The binder covers an acidic surface on its target, a PTS EIIB type-1 domain-containing protein. Aspartates and glutamates surround a small hydrophobic patch there, alongside the exposed edge of a strand.

Target sequence: MASKAEKIVAGLGGLDNIEEVEGCITRLRTEVHDASLVDEAALKAAGAHGVVKMGTAIQVVIGTDADPIAAEIEDMM

The binder is a nanobody (VHH), starting from this sequence: QLQLVESGGGLVQAGGSMRLSCAASRNIDDYKMGWHRQAPGKQRELVAKIDGDDTTYADSVKGRFTISRDNTKNTVYLQMNSLKVEDTAVYYCAALSSSERRFYWGQGTQVTVSS

Predicted starting complex, target first:
């Protein structure tokens, strides 16, 4: 079964689409290569409460597990 | 910006060996370095990573592949032995800077294993 972090990575377009990831309280602050690969419905199904998209800067509102999720994503590298 | 350039790929018969190199455009002492691969129609998967003295391998390559780094040459290697047809993929060098929270990828090198 895919973890919450794995589902979020898939919703961001895959690990290869992610340039930056940082936990900031309740948000994952990310930069992606191709914003058109970001699937907001998949992110919400993964537990995101909201998605803020400004060009290639994508913020995923996920709750207080943002820092551990960011760490799990870094561990996939 | 860190740039990564892979080399050493090509065609090899099953059971053979091949060494991939990843040249970095700057010092990599403080980076976590890794190799990922992507076969046609599949998602990119971790093959091996090295963080300081710690190495991690995918189960499918343990005992056959070895990641190493030479920080004086800013280069990461992947020694691939006992190659199988299922190892056929584009191999990508990856780098993570925890201080920048930034992921870097090379453009990839094709490895094709024929039976």
């Amino acid at each position: 079964m895919a973890s919450k972090a794995e589902k979020i990575v898939a919703g961001l377009g895959g690990l290869d689409n992610i340039e930056e990831v940082e936990g900031c309280i309740t948000r994952l602050r990310t930069e992606v290569h191709d914003a058109s690969l970001v699937d907001e419905a998949a992110l919400k199904a993964a537990g995101a409460h909201g998605v803020v998209k400004m060009g290639t800067a994508i913020q995923v509102v996920i709750g207080t597990d943002a820092d551990p999720i960011a760490a799990e994503i870094e561990d996939m590298m | 910006q860190l740039q990564l350039v892979e080399s050493g790929g090509g065609l090899v018969q099953a059971g053979g060996s091949m060494r991939l190199s990843c040249a970095a455009s700057r010092n990599i002492d403080d980076y976590k370095m890794g190799w990922h691969r992507q076969a046609p129609g599949k998602q990119r998967e971790l093959v091996a990573k090295i963080d300081g003295d710690d190495t991690t391998y995918a189960d499918s390559v343990k005992g056959r592949f070895t990641i190493s780094r030479d920080n004086t040459k800013n280069t990461v290697y992947l020694q691939m032995n006992s190659l199988k047809v299922e190892d056929t993929a584009v191999y990508y060098c990856a780098a993570l800077s925890s201080s920048e929270r930034r992921f870097y990828w090379g453009q990839g090198t094709q490895v094709t294993v024929s039976s």

Residues are numbered sequentially along each chain, not by an antibody scheme. All structures and binding effects described here are computed predictions rather than measurements.

## Variant 1: F103L

Phe103, in the binder's CDR3 loop, nestles against target Leu15, Ile18, Val21, Ile73, Glu74 and Met77, and its backbone hydrogen-bonds to that of Glu19. What happens with leucine here?

Prediction: The mutation is highly damaging, and no reliable binding pose emerges. Leucine is hydrophobic too, but probably cannot fill the patch as a flat ring does.

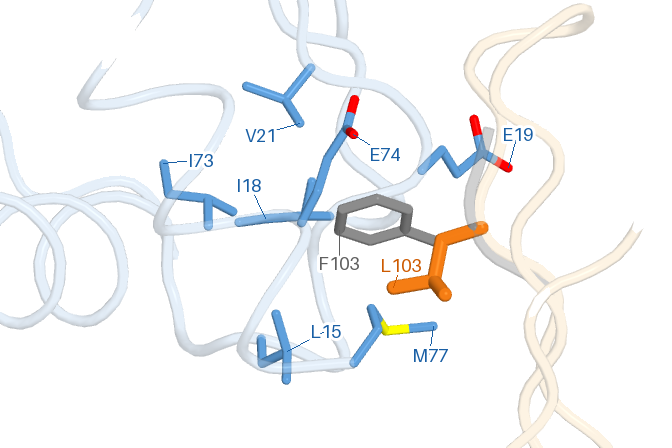
F103L overlaid on the earlier pose, with the old side chain gray, the new one orange and target residues, including Leu15, Val21 and Met77, blue. These views use one predicted model apiece and draw its polar contacts as dashes; only those that persist from model to model count as bonds in the text.

## Variant 2: F103Y

Tyrosine keeps the ring that binder Phe103 sets against the hydrophobic patch and adds a hydroxyl. How does the starting design respond?

Prediction: This is also severely damaging, leaving the binder's placement uncertain. The hydroxyl may be costly to bury among nonpolar side chains.

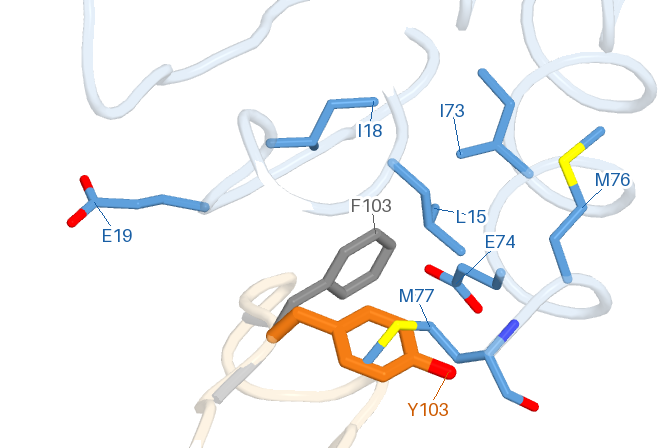
F103Y overlaid on the earlier pose, near target Leu15, Ile73 and Met77.

## Variant 3: R101H

Binder Arg101, in CDR3, pairs backbone to backbone with target Val21 and rests against Glu22. What does histidine do in its place?

Prediction: The change is advantageous, and this becomes the best design so far. His101 keeps both contacts and adds a hydrogen bond to target Glu74. That bond may help, though shedding arginine's large end group could matter as much.

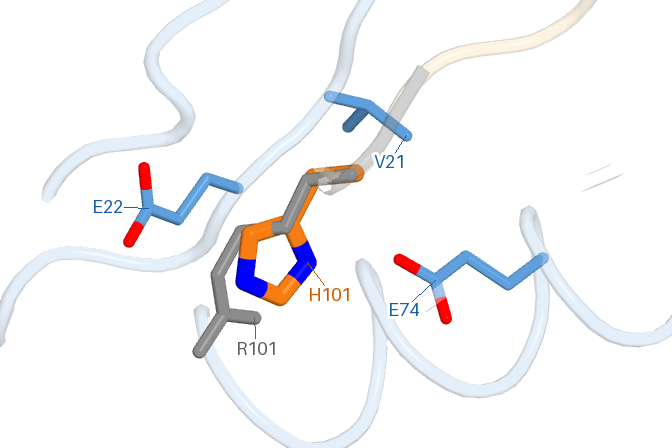
R101H with target Val21, Glu22 and Glu74.

## Variant 4: S98Y

Ser98, in the binder's CDR3, only grazes target Glu74. With R101H in place, how does a much larger tyrosine fare?

Prediction: It is advantageous, so S98Y joins R101H in the best design so far. Tyr98 itself still hardly reaches Glu74, but binder Lys32 gains a hydrogen bond to that residue's backbone and a contact with target Met77. The benefit may therefore be indirect.

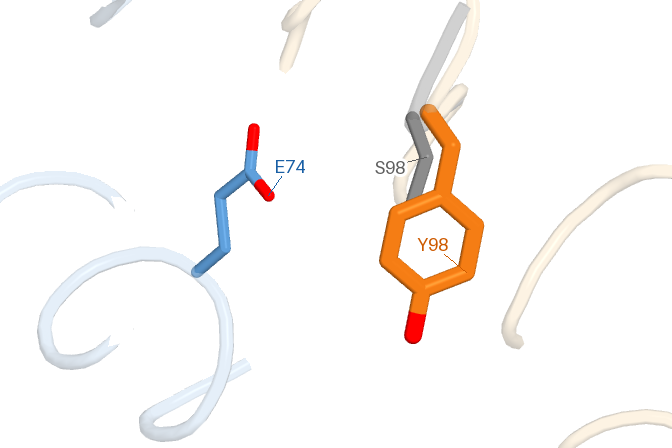
S98Y beside target Glu74.

## Variant 5: R102Y

Binder Arg102, in CDR3, lies against target Glu19 and Glu20 and forms salt bridges with both. What follows from a tyrosine here?

Prediction: The effect is strongly damaging, with no dependable model of the complex. A neutral ring cannot form those salt bridges, which is the likely cause.

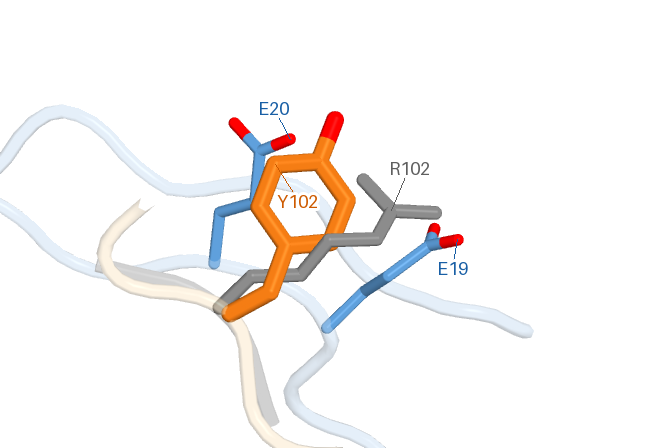
R102Y overlaid on the earlier pose, beside target Glu19 and Glu20.

## Variant 6: K32Y

In the binder's CDR1, Lys32 now hydrogen-bonds to the backbone of target Glu74 and touches Met77. How does tyrosine compare?

Prediction: This variant is very damaging and yields no trustworthy pose. A rigid ring may be unable to reproduce lysine's bond, and it removes a positive charge near acidic target residues.

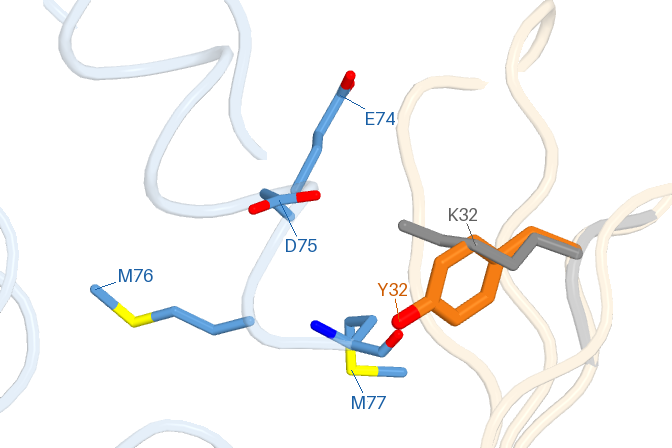
K32Y overlaid on the earlier pose, near target Glu74, Asp75 and Met77.

## Variant 7: H101K

Binder His101 pairs with the backbone of target Val21, touches Glu22 and hydrogen-bonds to Glu74. What if it becomes lysine?

Prediction: Lysine is tolerated, with about the same result, so His101 stays. The Val21 and Glu22 contacts persist, the Glu74 bond disappears, and binder Tyr98 settles against Glu74. Either that packing compensates or the bond contributes little.

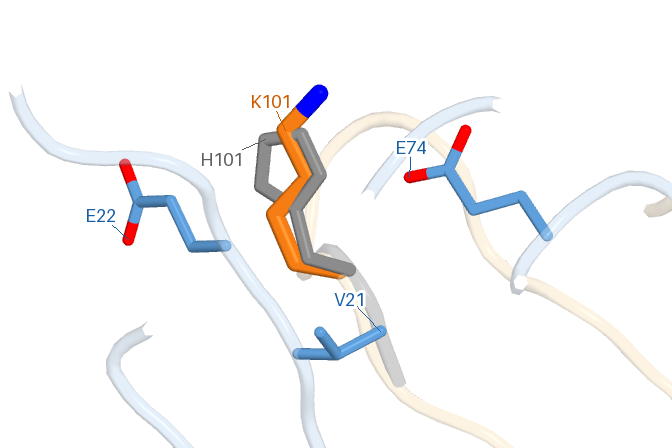
H101K with target Val21, Glu22 and Glu74.

## Variant 8: F103K

Binder Phe103 occupies the hydrophobic patch, with target Glu19 and Glu74 close by. What does a positively charged lysine do here?

Prediction: It is severely damaging, and the binder cannot be placed with confidence. Burying a charge among nonpolar groups probably costs more than the nearby acids repay.

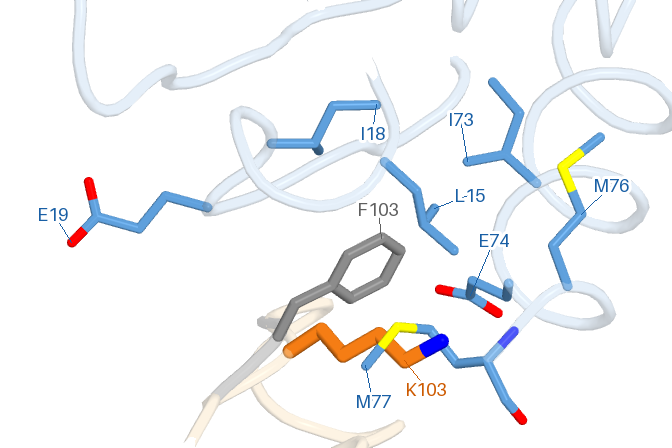
F103K overlaid on the earlier pose, near target Leu15, Glu19 and Glu74.

## Variant 9: R102Q

Binder Arg102 forms salt bridges with target Glu19 and Glu20. How does glutamine, flexible and polar, perform instead?

Prediction: The swap is highly damaging and gives no reliable pose. Since two very different neutral residues both fare poorly, the positive charge seems important, perhaps along with arginine's reach.

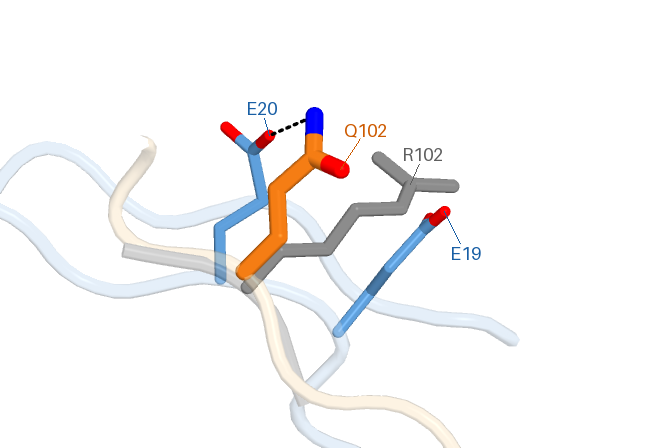
R102Q beside target Glu19 and Glu20.

## Variant 10: H101Y

Binder His101 contacts target Val21, Glu22 and Glu74. What comes of exchanging its ring for tyrosine's?

Prediction: The exchange is strongly damaging, and the arrangement of the complex is left in doubt. Arginine, histidine and lysine all fit here, so tyrosine's combination of size and rigidity may disturb the backbone pairing.

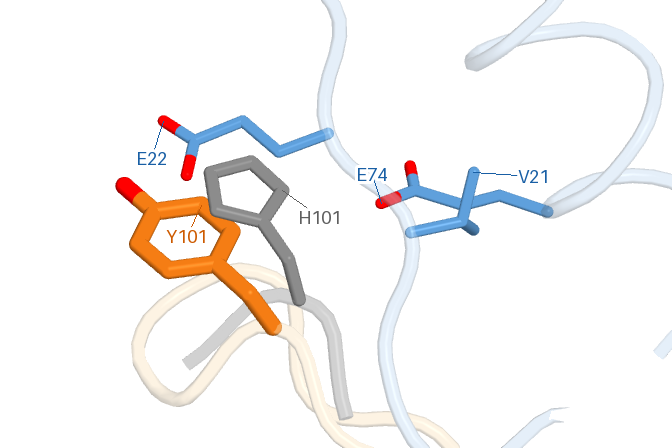
H101Y overlaid on the earlier pose, near target Val21, Glu22 and Glu74.

## Variant 11: F103Y

Binder Phe103 still sits among target Leu15, Ile18, Val21 and their neighbors. How does tyrosine fare now that R101H and S98Y are present?

Prediction: It is damaging relative to the best design so far. The binder adopts a different pose, with Tyr103 against target Gly13 and Leu37. This again suggests that the original patch disfavors the hydroxyl.

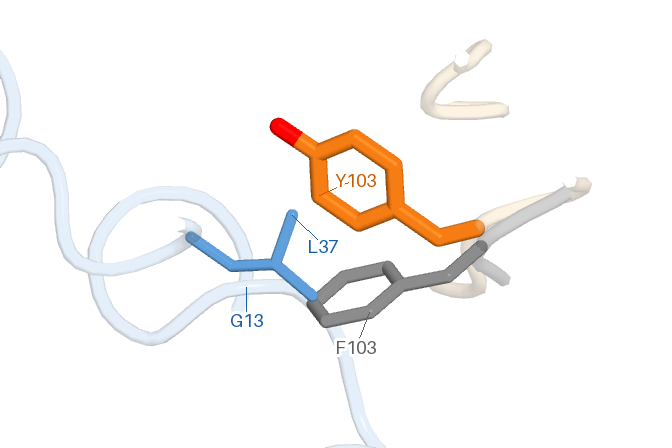
F103Y near target Gly13 and Leu37, with the earlier binder overlaid on the variant's pose.

## Variant 12: L96F

Leu96, in the binder's CDR3, leans on target Glu74. What is the effect of a larger hydrophobic residue, phenylalanine?

Prediction: The mutation is very damaging. Phe96 touches both target Glu74 and Met77, while binder His101 loses its bond to Glu74. Losing that bond is tolerated in H101K, so these contacts do not readily explain so large an effect. Crowding is one possibility.

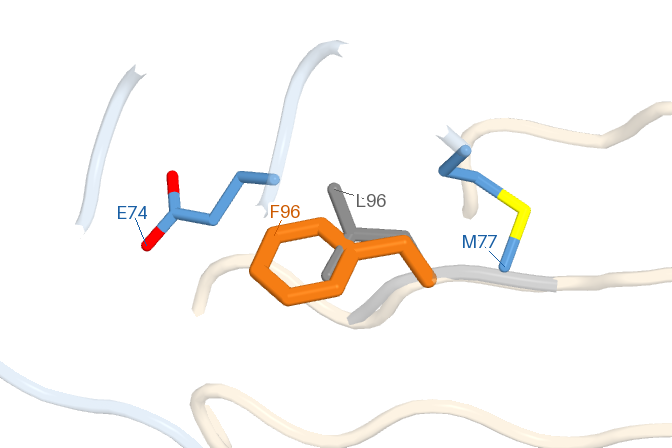
L96F with target Glu74 and Met77.

## Variant 13: F103H

The ring of binder Phe103 covers the target's hydrophobic patch. What happens with histidine's smaller, more polar ring?

Prediction: Histidine is severely damaging, with no convincing pose. Aromatic character alone appears insufficient without phenylalanine's size and nonpolar surface.

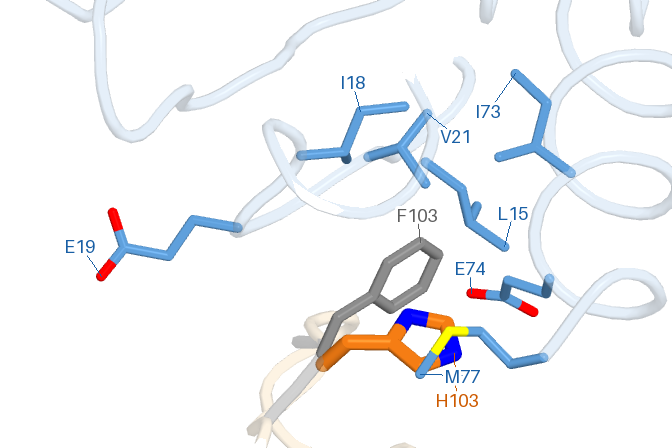
F103H overlaid on the earlier pose, near target Ile18, Val21 and Ile73.

## Variant 14: A95Y

Ala95, at the base of the binder's CDR3, just brushes target Met77. What does enlarging it to tyrosine do?

Prediction: The enlargement is highly damaging and leaves no well-defined complex. There is probably too little room for a ring, as a light contact need not mean empty space.

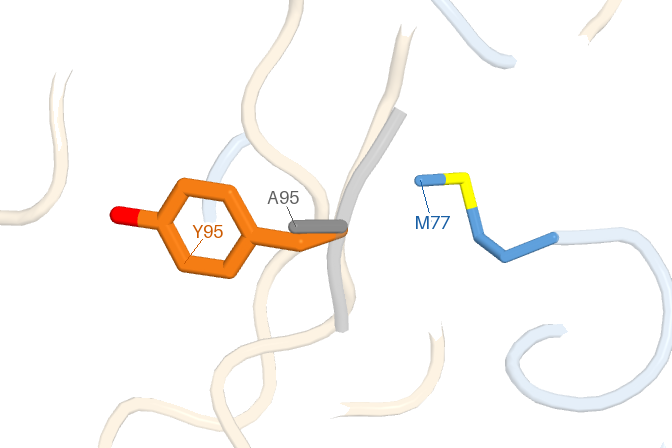
A95Y overlaid on the earlier pose, beside target Met77.

## Variant 15: L96Y

Binder Leu96 rests on target Glu74. How does tyrosine, which can donate a hydrogen bond, behave there?

Prediction: It is strongly damaging. The pose changes, and Tyr96 instead lies against target Leu15 and hydrogen-bonds to its backbone. Together with L96F, this suggests that a bulky ring fits poorly here, even when it makes new contacts.

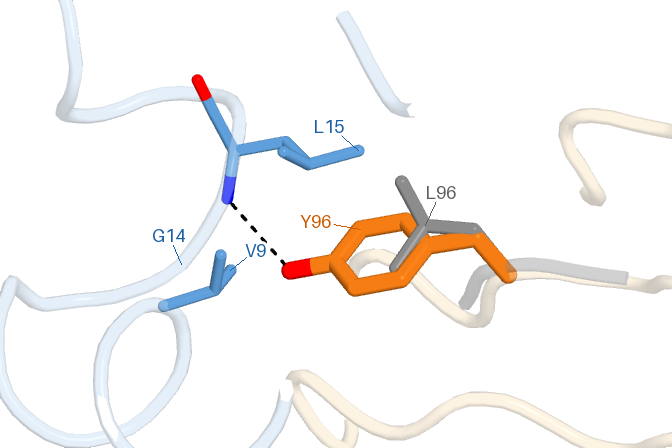
L96Y near target Val9, Gly14 and Leu15, with the earlier binder overlaid on the variant's pose.

## Variant 16: F103R

Binder Phe103 touches target Glu74 as well as the hydrophobic patch. What about arginine, with its flat, charged tip?

Prediction: Arginine is very damaging, and no credible pose results. As with lysine, the charge probably suits this nonpolar site poorly.

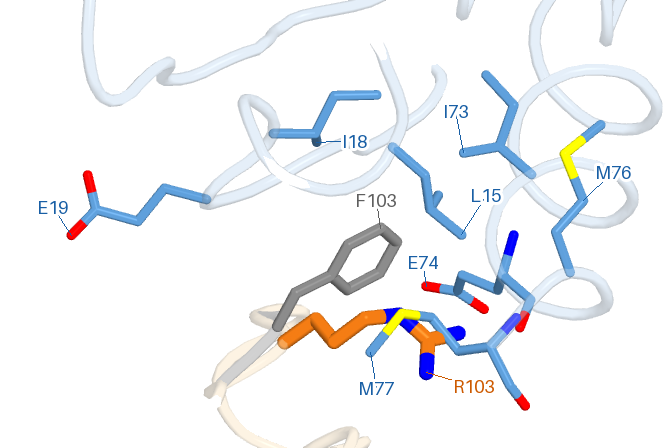
F103R overlaid on the earlier pose, near target Leu15, Glu74 and Met77.

## What the predictions favor

The best design overall carries R101H and S98Y. It is predicted to be far better than the start, and its interface is modelled with confidence.

Final sequence: QLQLVESGGGLVQAGGSMRLSCAASRNIDDYKMGWHRQAPGKQRELVAKIDGDDTTYADSVKGRFTISRDNTKNTVYLQMNSLKVEDTAVYYCAALSYSEHRFYWGQGTQVTVSS

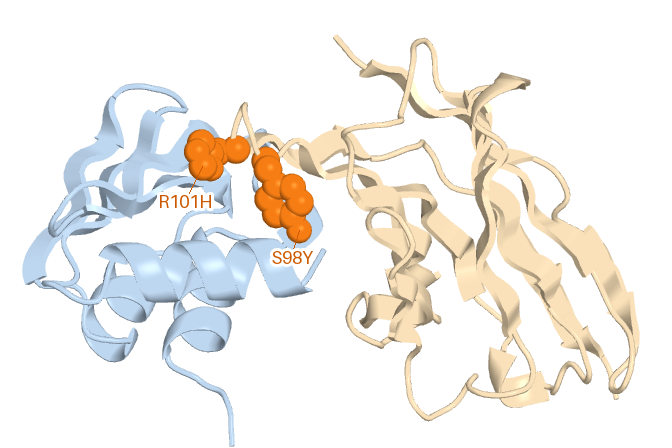
The final complex, with the target pale blue, the binder pale orange and the side chains changed by R101H and S98Y as orange spheres.

The predictions favor a binder that sets Phe103 into the target's hydrophobic patch and pairs its CDR3 backbone with target Glu19 and Val21. Binder framework residues extend the packing, with Trp105 on target Leu15, Asp16 and Met77, and His36 on Met77.

Around this center, they favor positive side chains: binder Arg102 at target Glu19 and Glu20, and binder Lys32 at the backbone of target Glu74. Binder Arg44 and Lys49 form salt bridges with target Asp16 and Asp75 respectively, though they, like His36 and Trp105, are untested by mutation. Histidine or lysine suits binder position 101, and tyrosine is preferred to serine at 98, possibly through an indirect effect.

The binder changes predicted to be worth avoiding are smaller, polar or charged replacements for Phe103, neutral replacements for Arg102, tyrosine at 32, 95 or 101, and a bulky aromatic ring in place of Leu96.